# A helical minibinder on a glycine-rich surface

A methionine stands out from the glycines around it at this site on the target, a dinitrogenase iron-molybdenum cofactor biosynthesis domain-containing protein. With so few side chains to cover it, much of the surface facing our 67-residue minibinder is backbone. Every structure and every effect on binding here comes from computational prediction, with nothing measured.

Target sequence: MKIAATYENGEIFQHFGHTEQFKIYEVKNGKIVGSEVVGNDGLGHGALAGYLKSMGVEKLVCGGIGGGARQMLGGMGIEVYPGVSGNADEQVERLVSGTLDFDPETTCHHHDHHEGSCTCGRGSQ

Starting binder: SRRARQERLARAFIRFFALFERYKRQGLSRREIERRLRAFARRQGLAAEGDIFIQAMAESDWYYENR

Co-folded model of the target and the binder:
Amino acid sequence: MKIAATYENGEIFQHFGHTEQFKIYEVKNGKIVGSEVVGNDGLGHGALAGYLKSMGVEKLVCGGIGGGARQMLGGMGIEVYPGVSGNADEQVERLVSGTLDFDPETTCHHHDHHEGSCTCGRGSQ
Amino acid sequence: SRRARQERLARAFIRFFALFERYKRQGLSRREIERRLRAFARRQGLAAEGDIFIQAMAESDWYYENR
Repeated sequence: MKIAATYENGEIFQHFGHTEQFKIYEVKNGKIVGSEVVGNDGLGHGALAGYLKSMGVEKLVCGGIGGGARQMLGGMGIEVYPGVSGNADEQVERLVSGTLDFDPETTCHHHDHHEGSCTCGRGSQ
Repeated sequence: SRRARQERLARAFIRFFALFERYKRQGLSRREIERRLRAFARRQGLAAEGDIFIQAMAESDWYYENR
């Protein structure tokens, strides 16, 4: 299983659509067995979801993420853990151990009135 | 199956991205790129997926060239 984190200088990068790097963690038997920092230079920022899928990523840890990107990732079977900050290695370890603190309502946390009938979902309008 | 659908969608988004990058290299405006991507997506029976892709591109491109 592979987990990706949006990544900058050891930290979770806060904007999925603008992240220049990901850190990719390989997990076997509930344990991280390796990791690699990758850039997005060959694919550009606009195809980040497809890029993650092509590498076999199944879970993404990130800070902020737009509704479109979240829908693309969900459609490709990538489980998104948004609203995360801090040290990337540490946060991914918490995901693997089932103790990650994340905010599934990140889009609702930034309520704009034009989304006013929001079900507190992921900004799926 | 669900896995097969997810893989088909992933391939579709990769194709949308390849077209997006080609049109950017040709110097087309953002509006023209979006128009062409929507037309392609409709021809493939993927109109909803094309709209999602375009929204994701707008979310990522805001700070680079289209504002």

The binder's first helix lies across target Leu43, Gly46, Ala47, Lys53, Met72 and Met76. Its third helix meets Met72 too and reaches the target's Gly66 to Ala69, where a loop becomes a helix. Each variant is built on the current lead, initially this starting design.

## Along the two contact helices

Arg5Lys exchanges one positive side chain for another early in helix 1, where the arginine has no lasting contact with the target. Predicted binding moves neither up nor down, so Arg5 stays. The lysine finds no partner either, which probably explains the indifference.

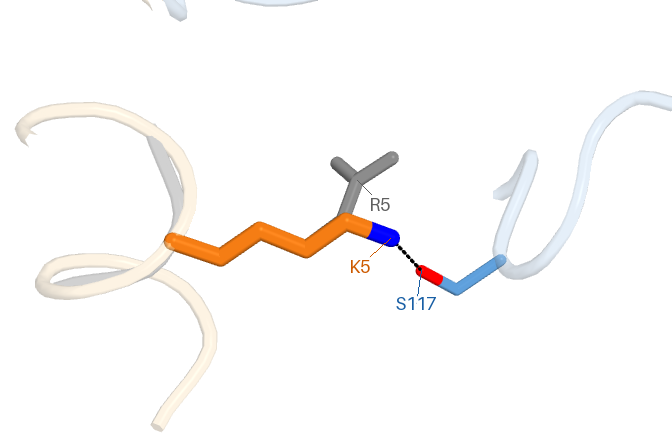
Arg5Lys with target Ser117, showing the old side chain in gray, the new in orange and the target in blue. In every panel, a dashed line is a polar contact in that particular model; the text goes by what most predictions agree on, which may be fewer bonds.

Met57Ile and Glu59Thr come together in helix 3. Met57 rests on target Gly46, while Glu59 lies against Gly66 and hydrogen-bonds to the backbone of Gly67, Gly68 and Ala69. Engineered into the current lead, the pair loosens modelled binding and is dropped. No reliable pose emerges. Threonine is probably too short for those hydrogen bonds, though either mutation could be responsible.

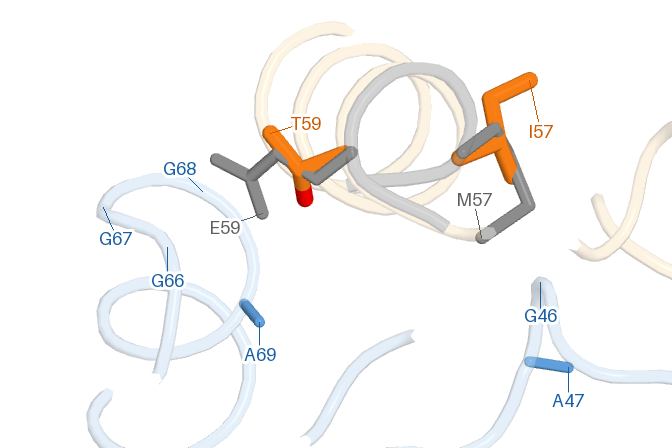
Met57Ile and Glu59Thr overlaid on the earlier pose, with target Gly46, Ala47 and Gly66 to Ala69.

Phe17Leu removes a ring touching target Leu43, Gly46 and Ala47, while Tyr64Trp enlarges a loop residue with no stable contact. Computed affinity stays about at baseline, and the lead is unchanged. The variant's placement is uncertain, so I would not conclude that leucine reproduces the ring's contacts.

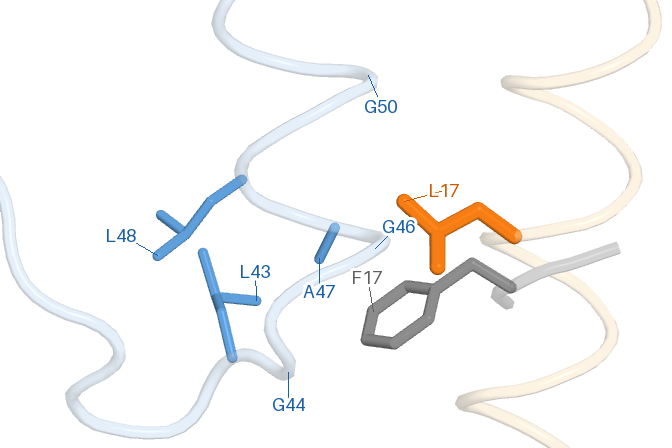
Phe17Leu beside target Leu43, Gly46, Ala47 and Gly50.

## Around the target's methionines

Phe13Tyr adds a hydroxyl to the ring lying on target Met72 and Met76. The prediction places it above the current lead, and it is kept. Tyrosine retains both methionines as the binder shifts: Gln6 gains a hydrogen bond to target Lys53, Ala10 and Ile14 reach target Gly50, and Phe53 and Ala56 leave Met72. The hydroxyl has no evident target partner, so the benefit may come from this reseating.

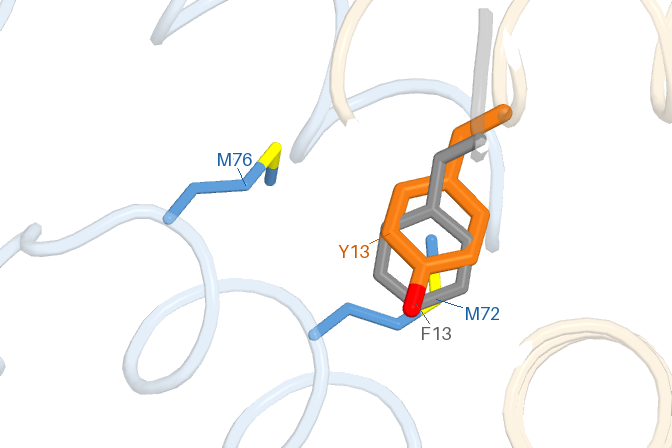
Phe13Tyr against target Met72 and Met76.

Ala10Thr puts a small branched side chain where alanine touches target Gly50 and Lys53. Modelled binding moves upward, and Thr10 joins the lead. It contacts Lys53, and the pose shifts again, bringing Gln6, Leu9 and Phe17 onto target Gly77, Gly75 and Gly46, respectively. The Gln6 hydrogen bond goes, as do the contacts of Ile14 with target Gly50 and Phe17 with target Leu43. A little extra bulk may settle the helix more favorably.

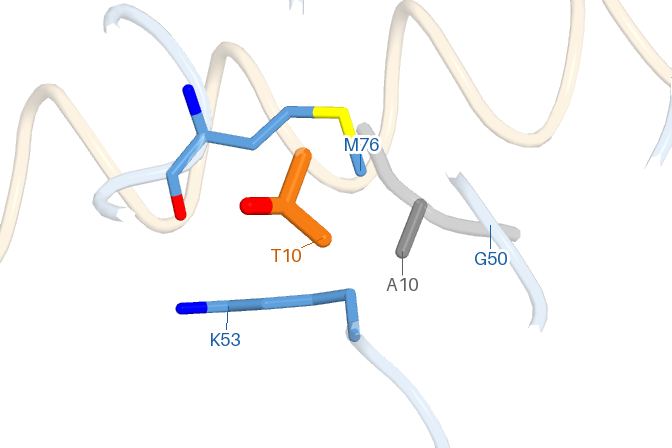
Ala10Thr among target Gly50, Lys53 and Met76.

Phe53Ile replaces a helix 3 ring that, in the current lead, again touches target Met72. The mutation greatly loosens predicted binding and is discarded. The binder can no longer be placed with confidence; perhaps the shorter, branched isoleucine cannot fill the ring's space.

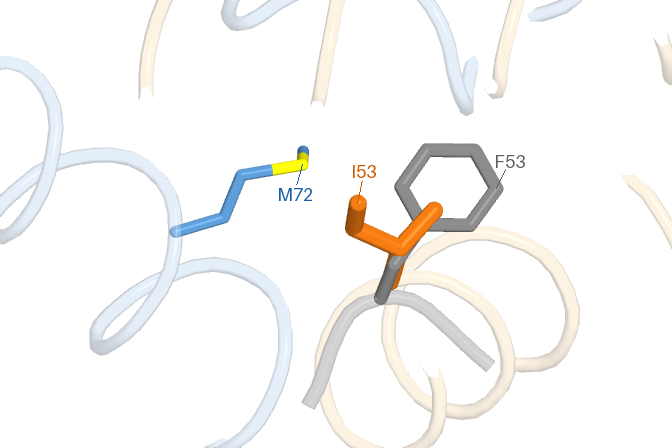
Phe53Ile next to target Met72.

## The glycine-rich stretches and their flanks

Phe17Leu returns, now with Gln55His. Here Phe17 spans target Gly46, Ala47, Ala49, Gly50 and Met72, and Gln55 rests on target Gly68. Against the current lead, the pair lowers expected affinity and is not kept. Leucine holds only Gly46 and Ala47, and histidine just grazes Gly68. In the shifted pose, binder Trp62 loses target Gly17 and His45, while binder Tyr64 finds His18. Thinner packing is a plausible cause, but I cannot assign it to one mutation.

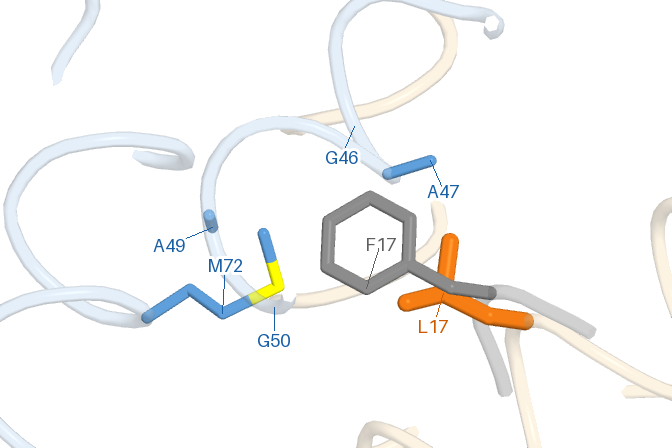
Phe17Leu with target Gly46, Ala47, Ala49, Gly50 and Met72.

Glu59Leu and Ser60Gly change the glutamate bonded to the target's Gly67 to Ala69 backbone and a serine that brushes target Gly17 and His18. The calculation puts this variant far below the current lead, with no dependable pose. Leucine's side chain cannot hydrogen-bond and glycine may fray the end of helix 3, so both could contribute.

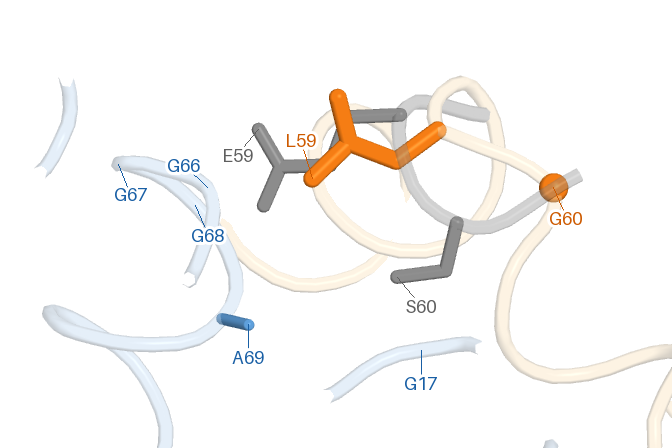
Glu59Leu and Ser60Gly overlaid on the earlier pose, with target Gly17 and Gly66 to Ala69.

Gln6Ile alters a residue on target Met76 and Gly77, while Tyr13Phe takes the hydroxyl off the ring on Met72 and Met76. Per the model, binding moves downward, and the lead stands. Both positions keep their partners, so contacts do not explain the loss. It agrees with the earlier preference for tyrosine, although Ile6 may share the blame.

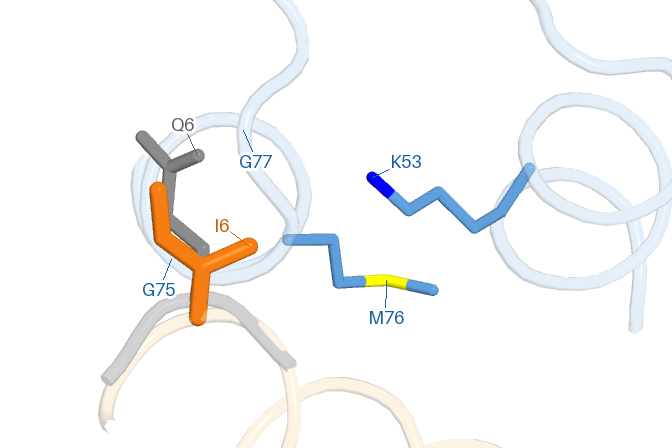
Gln6Ile near target Lys53, Gly75, Met76 and Gly77.

Glu21Arg reverses a charge that skims target Leu43, Gly46 and Ala47, and Glu59Val removes the carboxylate at target Gly67 to Ala69. Together they sharply loosen computed binding and are set aside. The pose is unresolved. I suspect the missing backbone hydrogen bonds, but the arginine's effect cannot be separated out.

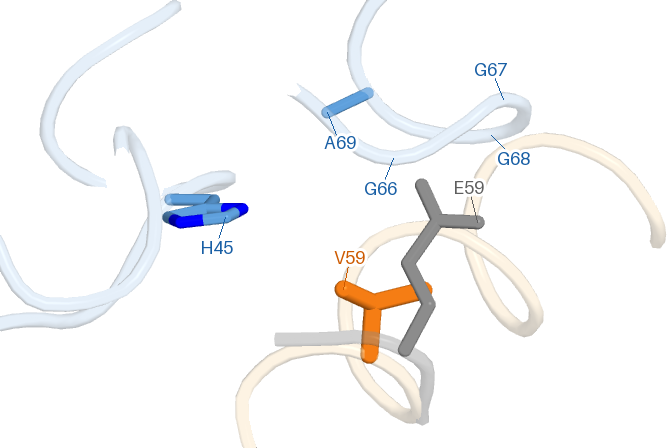
Glu59Val with target His45 and Gly66 to Ala69.

Thr10Ile makes the residue against target Lys53 larger and nonpolar. It lowers predicted affinity steeply, so threonine stays. Isoleucine keeps Lys53 and adds target Met76, and binder Ser60 gains target Gly17, none of which accounts for the fall. Since threonine beats both alanine and isoleucine, I infer a narrow size preference or a role for its hydroxyl.

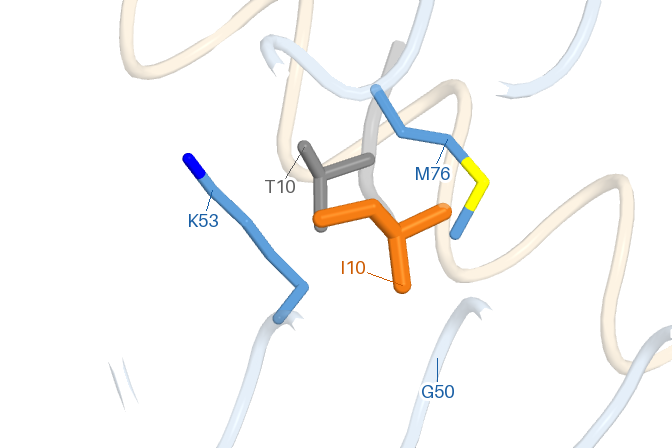
Thr10Ile among target Gly50, Lys53 and Met76.

## The end of helix 3 and the binder's tail

Glu59Tyr and Glu65Trp replace two hydrogen-bonding glutamates, the first at the target's Gly67 to Ala69 backbone and the second at target His45. The variant is predicted to fall far below the current lead and is dropped. It docks differently, with Tyr59 on target Gly68 and Met72 and Trp65 lacking a steady partner. Aromatic bulk seems a poor substitute for the lost polar contacts.

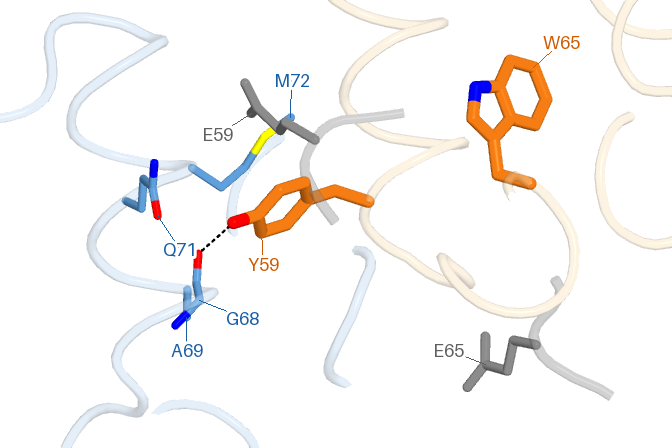
Glu59Tyr and Glu65Trp, with the old binder overlaid on the new pose beside target Gly68, Ala69, Gln71 and Met72.

Ser60Leu enlarges the residue just past helix 3, where serine lightly touches target Gly17 and His18. Modelled binding moves far downward, and Ser60 remains. Without a trustworthy pose, I can only suggest that this turn has little room for a large hydrophobic group.

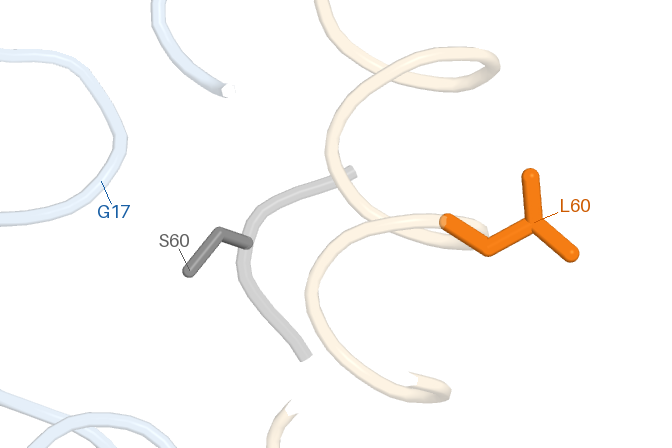
Ser60Leu overlaid on the earlier pose near target Gly17.

## Around target His45 and the helix that follows

Phe17Glu puts a charge in place of the ring covering target Gly46, Ala47, Ala49, Gly50 and Met72, while Glu65Gln neutralizes the residue bonded to target His45. The pair tightens predicted binding, and both mutations carry forward. Glu17 lies on Gly46, Ala47 and Ala49 and hydrogen-bonds to the backbone of Ala49 and Gly50. Gln65 only brushes target His18 and His45. Binder Ser60 gains target Gly17, while binder Trp62 loses Gly17 and Gly46. A carboxylate suits the exposed amides near the start of a helix, which may explain the gain, though neither mutation is tested alone.

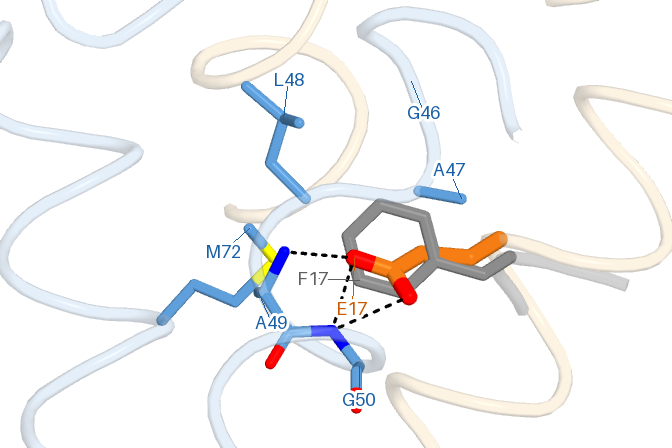
Phe17Glu with target Gly46 to Gly50 and Met72.

Ile54Val trims a residue with no persistent target contact, and Ala56Val enlarges one on target Gly68 and Ala69. With the current lead as baseline, they raise computed affinity, and both are kept. Val54 still has no partner, whereas Val56 touches target His45, Gly68 and Met72. As the pose shifts, Glu17 reaches target Gly44 and trades its Gly50 hydrogen bond for one to the Gly46 backbone, and Trp62 meets target Leu43. Binder Phe53 and Met57 leave target Met72 and Gly46, respectively. Better filling at position 56 is my guess, but position 54 could act indirectly.

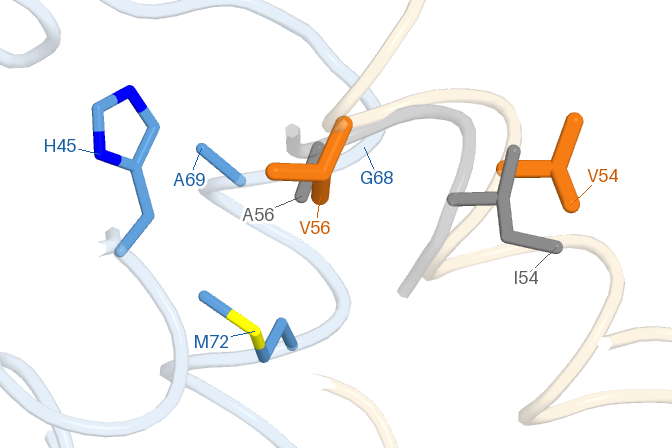
Ala56Val and Ile54Val with target His45, Gly68, Ala69 and Met72.

Ile14Asp introduces an acid where isoleucine rests on target Gly50. The prediction places it far below the current lead, so Ile14 stays. No convincing pose is found. Unlike Glu17, this carboxylate may be buried without backbone amides to satisfy it.

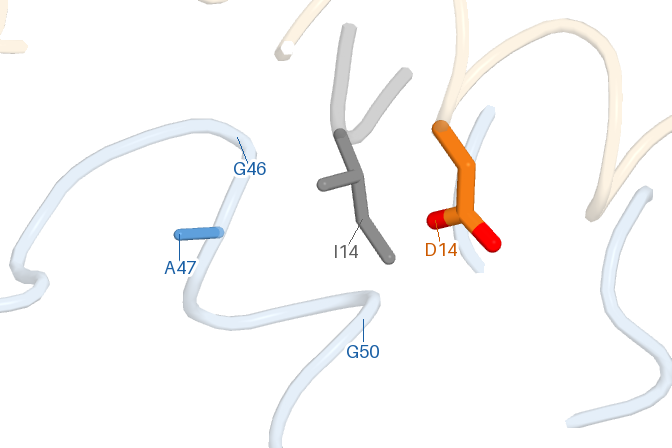
Ile14Asp near target Gly46, Ala47 and Gly50.

## The interface as a whole

The best design carries Ala10Thr, Phe13Tyr, Phe17Glu, Ile54Val, Ala56Val and Glu65Gln. It is predicted to bind far better than the start, with a confidently modelled interface.

Final binder: SRRARQERLTRAYIRFEALFERYKRQGLSRREIERRLRAFARRQGLAAEGDIFVQVMAESDWYYQNR

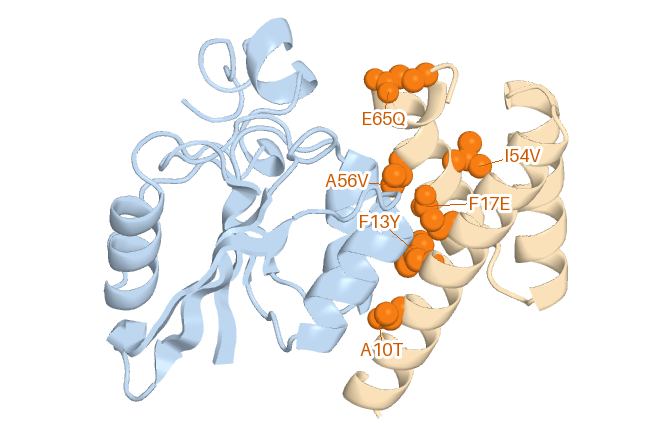
The final complex, with the target pale blue, the binder pale orange and side chains that differ from the start as orange spheres.

The predictions favor a binder that offers carboxylates to the starts of two target helices: Glu59 to the backbone of Gly67 to Ala69, and Glu17 to that of Gly46. Every variant lacking Glu59 fares worse, although each carries a second mutation. The target's methionines are best matched by a tyrosine at binder position 13, with Ile52 and Val56 alongside on Met72, and by a modest threonine at position 10, against Met76 and Lys53. In the binder's tail, Ser60, Trp62 and Tyr63 gather around target His45.

The same predictions argue against larger hydrophobic residues at binder positions 10 and 60, an acid at 14, and isoleucine in place of the ring at 53. On this glycine-rich surface, they favor close nonpolar packing over the methionines, with negative charge placed where the target's backbone can hydrogen-bond to it.